Nanobody interface changes against a RelE/ParE family toxin

The starting design was a nanobody that set all three of its CDR loops against a Streptomycetaceae RelE/ParE family toxin from a type II toxin-antitoxin system. All structures and binding effects described here come from computation rather than measurement.

Target: MTAEWYILLEEDTRETRRAEGVELRLHRWTLVATQHIDGDEAQAAAAAEKLALRHAPAVLARHARPGDTPARHAFLTQDGGWVVLVKQRHRECHIRVTTARLIHTQEEKEAPPKSFKEKLRSALEDPQPPEPASRPWKPGGET

Starting design: EVQLVESGGGVVQPGGSLRLSCVASRISFRIDWMAWYRQTPGNQRDWLATIYNNGGTEYADSVKGRFTVSRDNAKNTVYLQMNSLRPEDTALYYCRDDVFGYWGQGTLVTVSS

Numbering is sequential along each chain and follows no antibody scheme. CDR1 lay against the target strands carrying L9, A33 and Q35, while CDR2 met target R54 and the loop residues H55 and A56. CDR3 reached from the target's helical K50 and L51 to its loop residues I37 and D38. All replacements were made in the binder.

Trial 1 made N54V+D98E. Binder N54 had rested against target A56, and D98 had a backbone hydrogen bond to target K50. The pair brought a predicted gain and became the running best. E98 kept that bond, while V54 also reached target A61, suggesting that a nonpolar side chain suited this alanine patch.

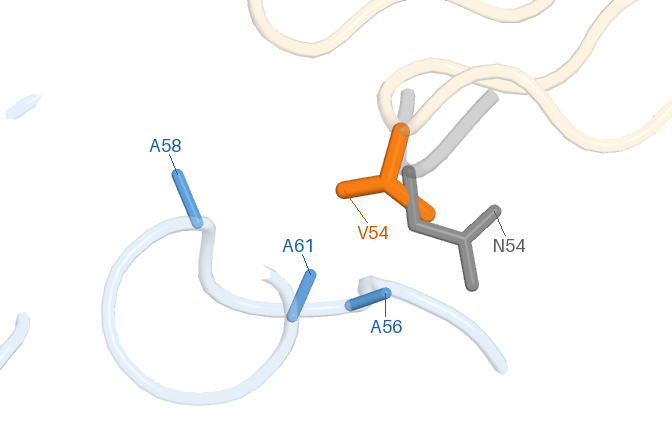
N54V beside target A56, A58 and A61, with the old side chain gray, the new one orange and target residues blue. These views use one predicted model apiece and draw its polar contacts as dashes; the text counts only contacts that most of the models share.

Trial 2 tested S28V+T50E+V99I. Binder S28 had hydrogen-bonded to target Q35, V99 had touched target L51, and T50 had no lasting contact. A predicted gain followed, and all three were kept. V28 lost the side-chain bond but retained the backbone bond and packing with Q35. I99 extended to target R54, which also became the backbone partner of E98, and binder R30 bonded to the backbone of target V32. E50 remained unengaged, so added nonpolar bulk may explain the gain.

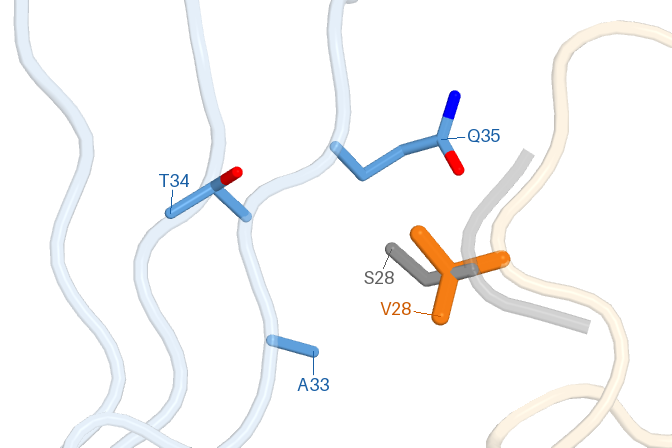
S28V with target A33, T34 and Q35.

Trial 3 introduced I31Q+V54M+I99W. Binder I31 had nestled among target L9, A33, L51 and H55, with V54 against A56 and A61, and I99 against L51 and R54. The predicted loss was large, and the variant could not be placed reliably. A polar group in a mostly nonpolar pocket, or excess bulk elsewhere, could have been responsible.

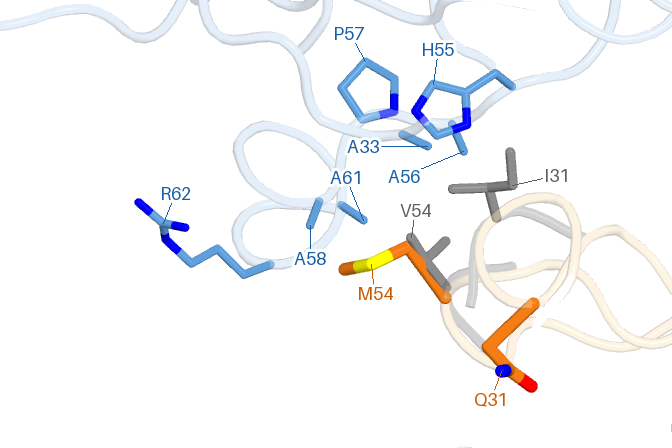
V54M and I31Q, overlaid on the earlier pose, near target A33, H55, A56 and A61.

In trial 4, V54Y+E98Y+F100R altered the valine on the alanine patch, the glutamate bonded to target R54, and the phenylalanine against target Q35, I37 and A47. The result was a large predicted loss, with no dependable binding arrangement. Arginine plausibly suited that largely nonpolar site poorly, though either tyrosine may have contributed.

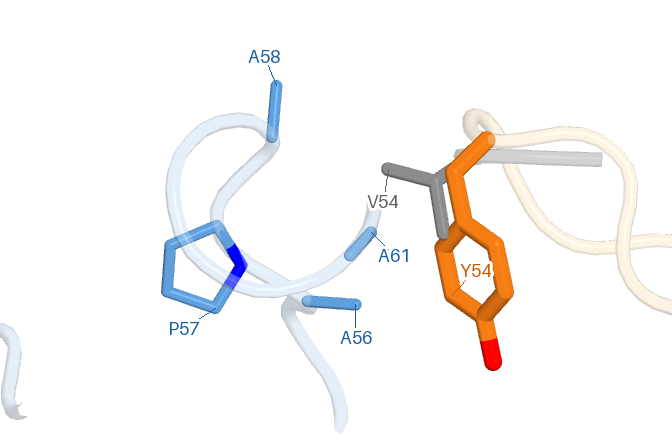
V54Y, overlaid on the earlier pose, beside target A56, P57, A58 and A61.

Trial 5, V54N+E98D+I99V, restored the starting residues at positions touching target A56, A61, R54 and L51. It produced a large predicted loss. Binder N54 only grazed target A56, V99 no longer reached target R54, and the backbone bond of D98 returned to target K50. Reduced packing was a likely cause.

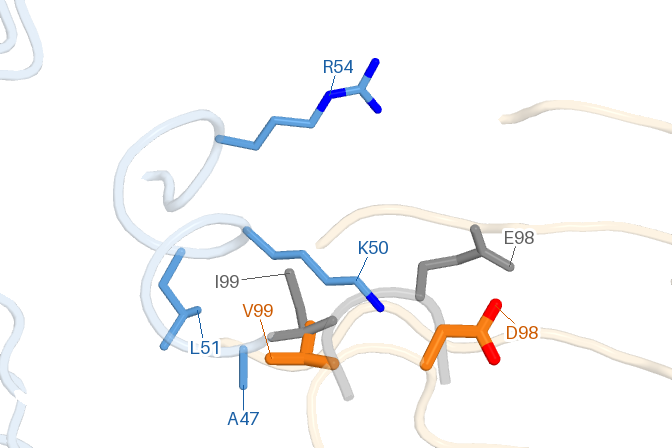
I99V and E98D with target A47, K50, L51 and R54.

Trial 6 made W33I+Y52D. Binder W33 had leaned on target R54, whereas Y52 by then had no steady partner. This gave a predicted gain and a new running best. I33 still touched R54, which now formed a salt bridge with binder E50 and left binder E98 and I99. Binder N53 added a hydrogen bond to target H55 and packing against A56. Removing the large rings may have let the arginine reach the glutamate.

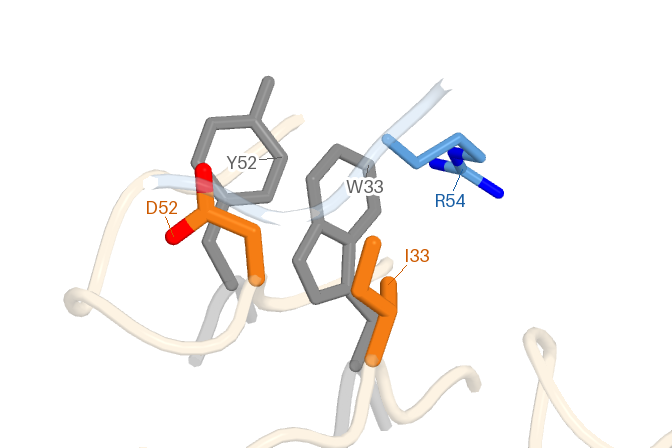
W33I and Y52D around target R54.

Trial 7 tested N53H+F100Q. Binder N53 had hydrogen-bonded to target H55 and the A56 backbone, and F100 had covered target Q35, I37 and A47. A large predicted loss resulted, and no trustworthy pose emerged. Histidine may not have matched asparagine's bonding geometry, and glutamine offered less nonpolar surface.

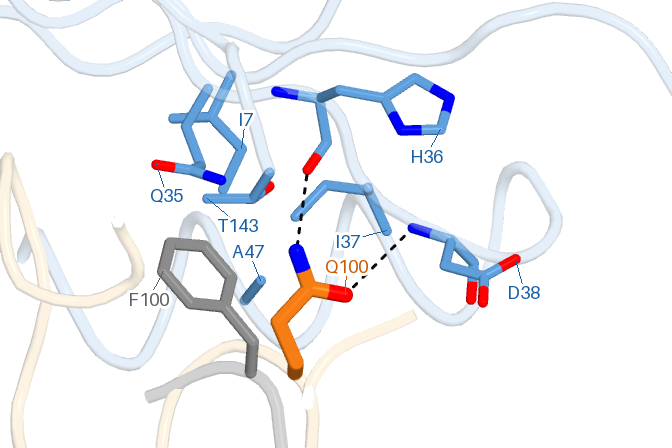
F100Q near target I7, Q35, I37 and A47.

Trial 8 combined I27L+E98D+F100M. Binder I27 had contacted target Q35, E98 had skimmed target K50 and R54, and F100 had sat as before. The outcome was a predicted loss. L27 drew back from Q35, D98 stayed peripheral, and M100 exchanged target I37 and A47 for I7. Looser packing or the shorter acid could have mattered.

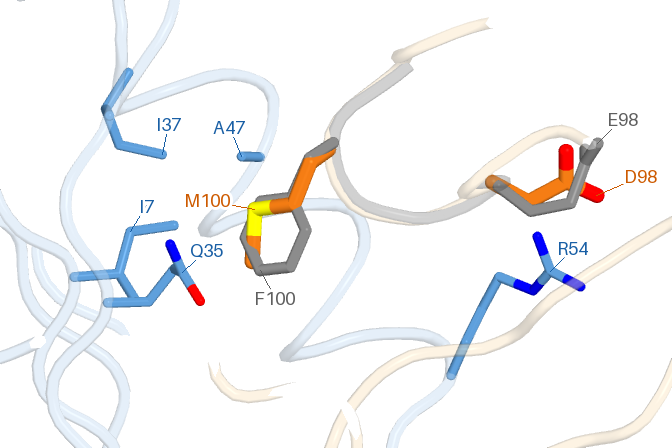
F100M and E98D with target I7, Q35, I37, A47 and R54.

In trial 9, R30Y+F100V replaced the arginine bonded to the target V32 backbone and the ring against target Q35, I37 and A47. Predicted binding was essentially unchanged, and the running best stood. Y30 preserved the bond, V100 touched only I37, and binder I99 picked up A47, perhaps compensating for the missing ring.

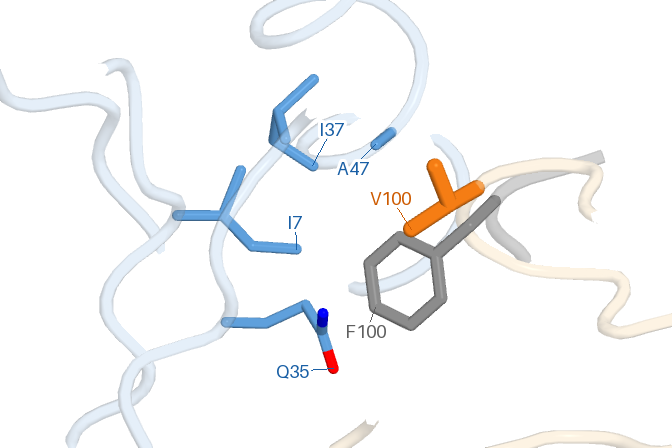
F100V among target I7, Q35, I37 and A47.

Trial 10 introduced I33V+N53S, where binder I33 had met target R54 and N53 had engaged target H55 and A56. The pair incurred a predicted loss. V33 scarcely reached R54, and S53 kept only the bond to the A56 backbone. Both side chains may have been too short, despite new packing by binder V54 and I99.

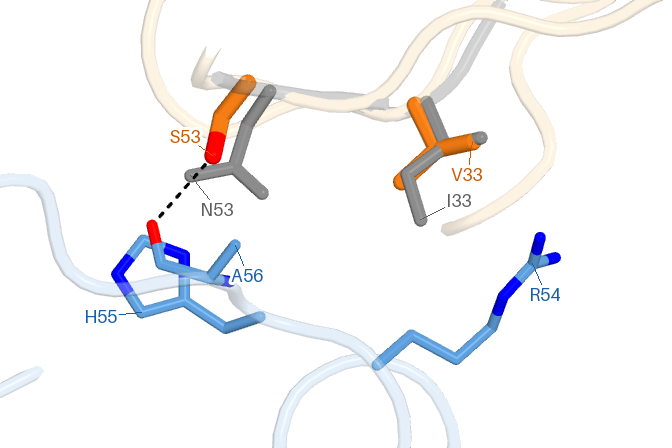
N53S and I33V beside target R54, H55 and A56.

Trial 11 made D32M+F100L. Binder D32 had lacked a stable contact, while F100 had lain against target Q35, I37 and A47. The variant showed a predicted gain and was carried forward. Both new side chains packed against Q35, although L100 gave up I37 and A47. Exchanging an unengaged charge for a packing residue may have outweighed that reduction.

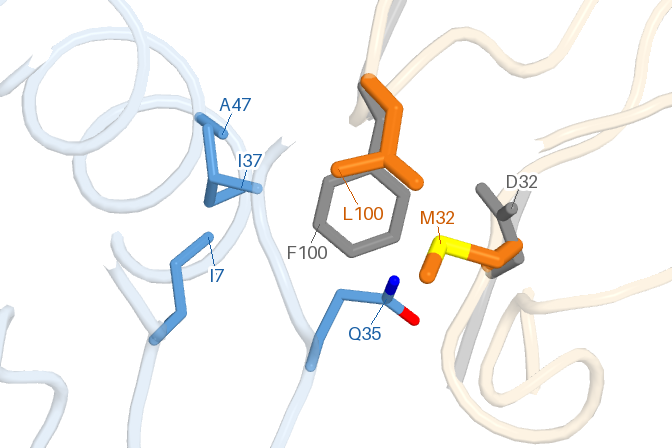
F100L and D32M with target I7, Q35, I37 and A47.

Trial 12 tested I31P+N53Y, changing the isoleucine in the pocket by target L9 and the asparagine bonded to target H55 and A56. There was a large predicted loss, and the binder's placement became uncertain. Proline may have distorted CDR1, and tyrosine may have crowded the target loop.

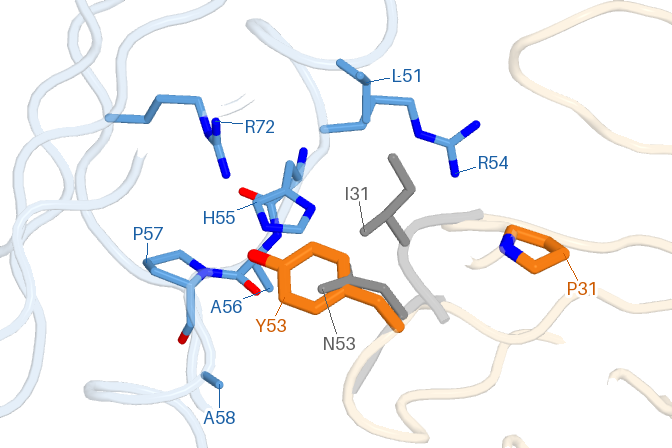
N53Y and I31P, overlaid on the earlier pose, near target L51, R54, H55 and A56.

Trial 13 combined I31V+V54F+Y102F. Binder I31 had filled its pocket, V54 had covered target A56 and A61, and Y102 had hydrogen-bonded to target D38. A predicted loss followed. V31 fell short of target L51, F54 kept the valine's partners, and F102, lacking a hydroxyl, released D38. The missing contacts probably outweighed small additions along the target strand.

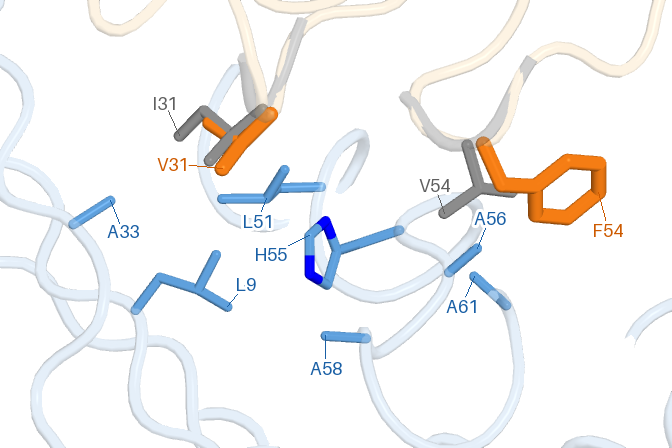
I31V and V54F with target L9, A33, L51, H55, A56 and A61.

In trial 14, M32S+N53L+V54F changed the binder residues contacting target Q35, the H55 and A56 loop, and the alanine patch, respectively. The predicted loss was large. S32 disengaged and L53 only brushed the loop, although F54 spread onto target P57 and A58. Wider packing apparently could not make up for the lost Q35 contact and hydrogen bonds.

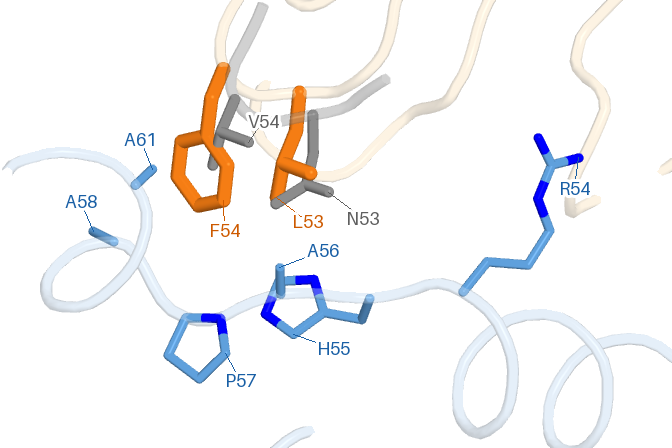
V54F and N53L beside target H55, A56, P57, A58 and A61.

Trial 15 made R26N+I27L at binder positions that had only grazed target Q35. The prediction hardly moved, and neither replacement was kept. Both new residues remained marginal, consistent with a tolerant edge of the interface.

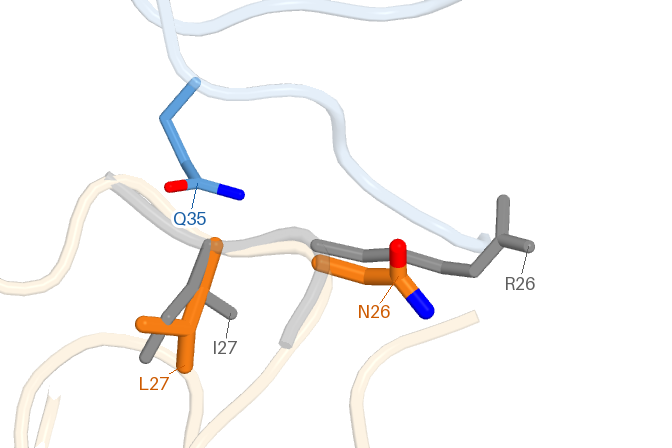
I27L and R26N near target Q35.

Trial 16 tested M32A+Y102K. Binder M32 had pressed against target Q35, and Y102 had bonded to target D38. With no appreciable predicted change, the running best was retained. A32 lost its contact, but K102 formed a salt bridge with D38 and binder I99 reached target A47, so opposing effects may have cancelled.

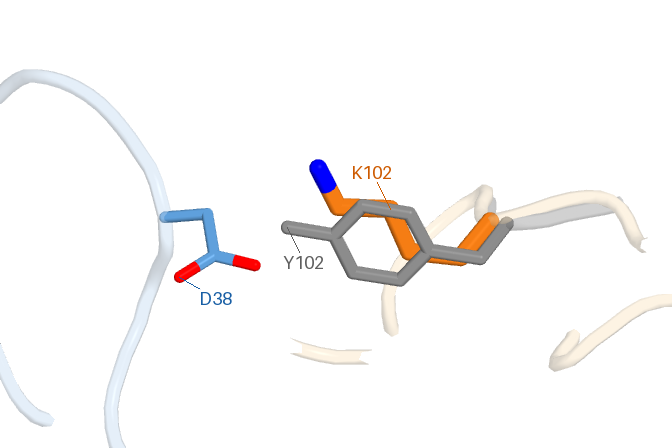
Y102K beside target D38.

Trial 17 introduced R30M+N53Y. Binder R30 had bonded to the target V32 backbone, and N53 to target H55 and A56. This caused a large predicted loss. M30 found no steady partner, Y53 merely skimmed target A58, and binder I31 lost target L9 and H55. The bulky tyrosine may have pushed neighbouring CDR1 away.

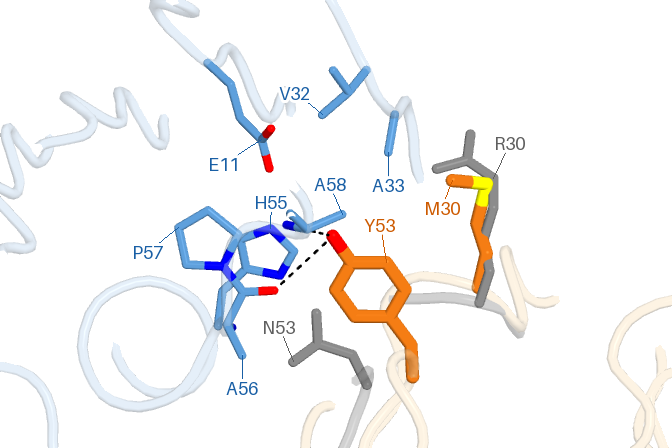
N53Y and R30M with target V32, A33, H55, A56 and A58.

The overall best was the design from trial 11, carrying S28V+D32M+W33I+T50E+Y52D+N54V+D98E+V99I+F100L. It showed a large predicted gain over the start and had a confidently modelled interface.

Final design: EVQLVESGGGVVQPGGSLRLSCVASRIVFRIMIMAWYRQTPGNQRDWLAEIDNVGGTEYADSVKGRFTVSRDNAKNTVYLQMNSLRPEDTALYYCRDEILGYWGQGTLVTVSS

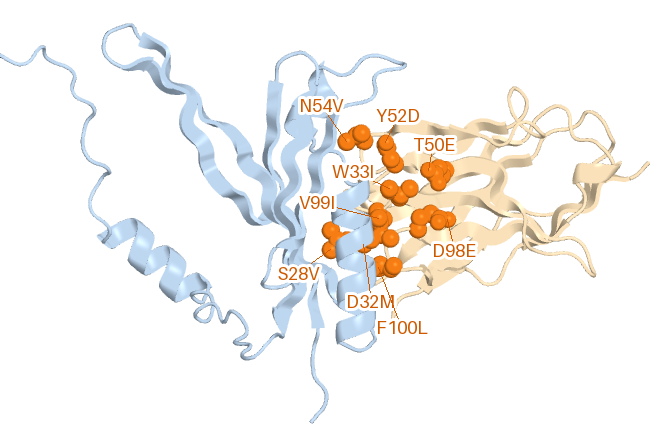
The final complex, with the target pale blue, the binder pale orange and side chains that differ from the start as orange spheres.

Against this target, the predictions favor a binder with I31 filling the pocket formed by target L9, A33, L51 and H55, and with N53 hydrogen-bonding to target H55 and the A56 backbone. Every variant altering either showed a predicted loss, though always alongside other replacements. They also favor modest nonpolar side chains: binder V54 on the alanine patch, I99 on target L51, and V28, M32 and L100 around target Q35. Target R54 appears best served by binder E50 with I33 and D52, and target D38 by a hydrogen-bond donor or positive charge at binder position 102. Glutamate at binder position 98 accompanied better predictions than aspartate, for reasons the contacts leave unclear.

The predictions argue against shortening I31 or exchanging it for proline or a polar residue, against replacing N53, and against polar or charged residues at binder position 100. Large aromatic side chains at binder positions 54, 98 and 99 appeared only in combinations with predicted losses and are likewise best avoided.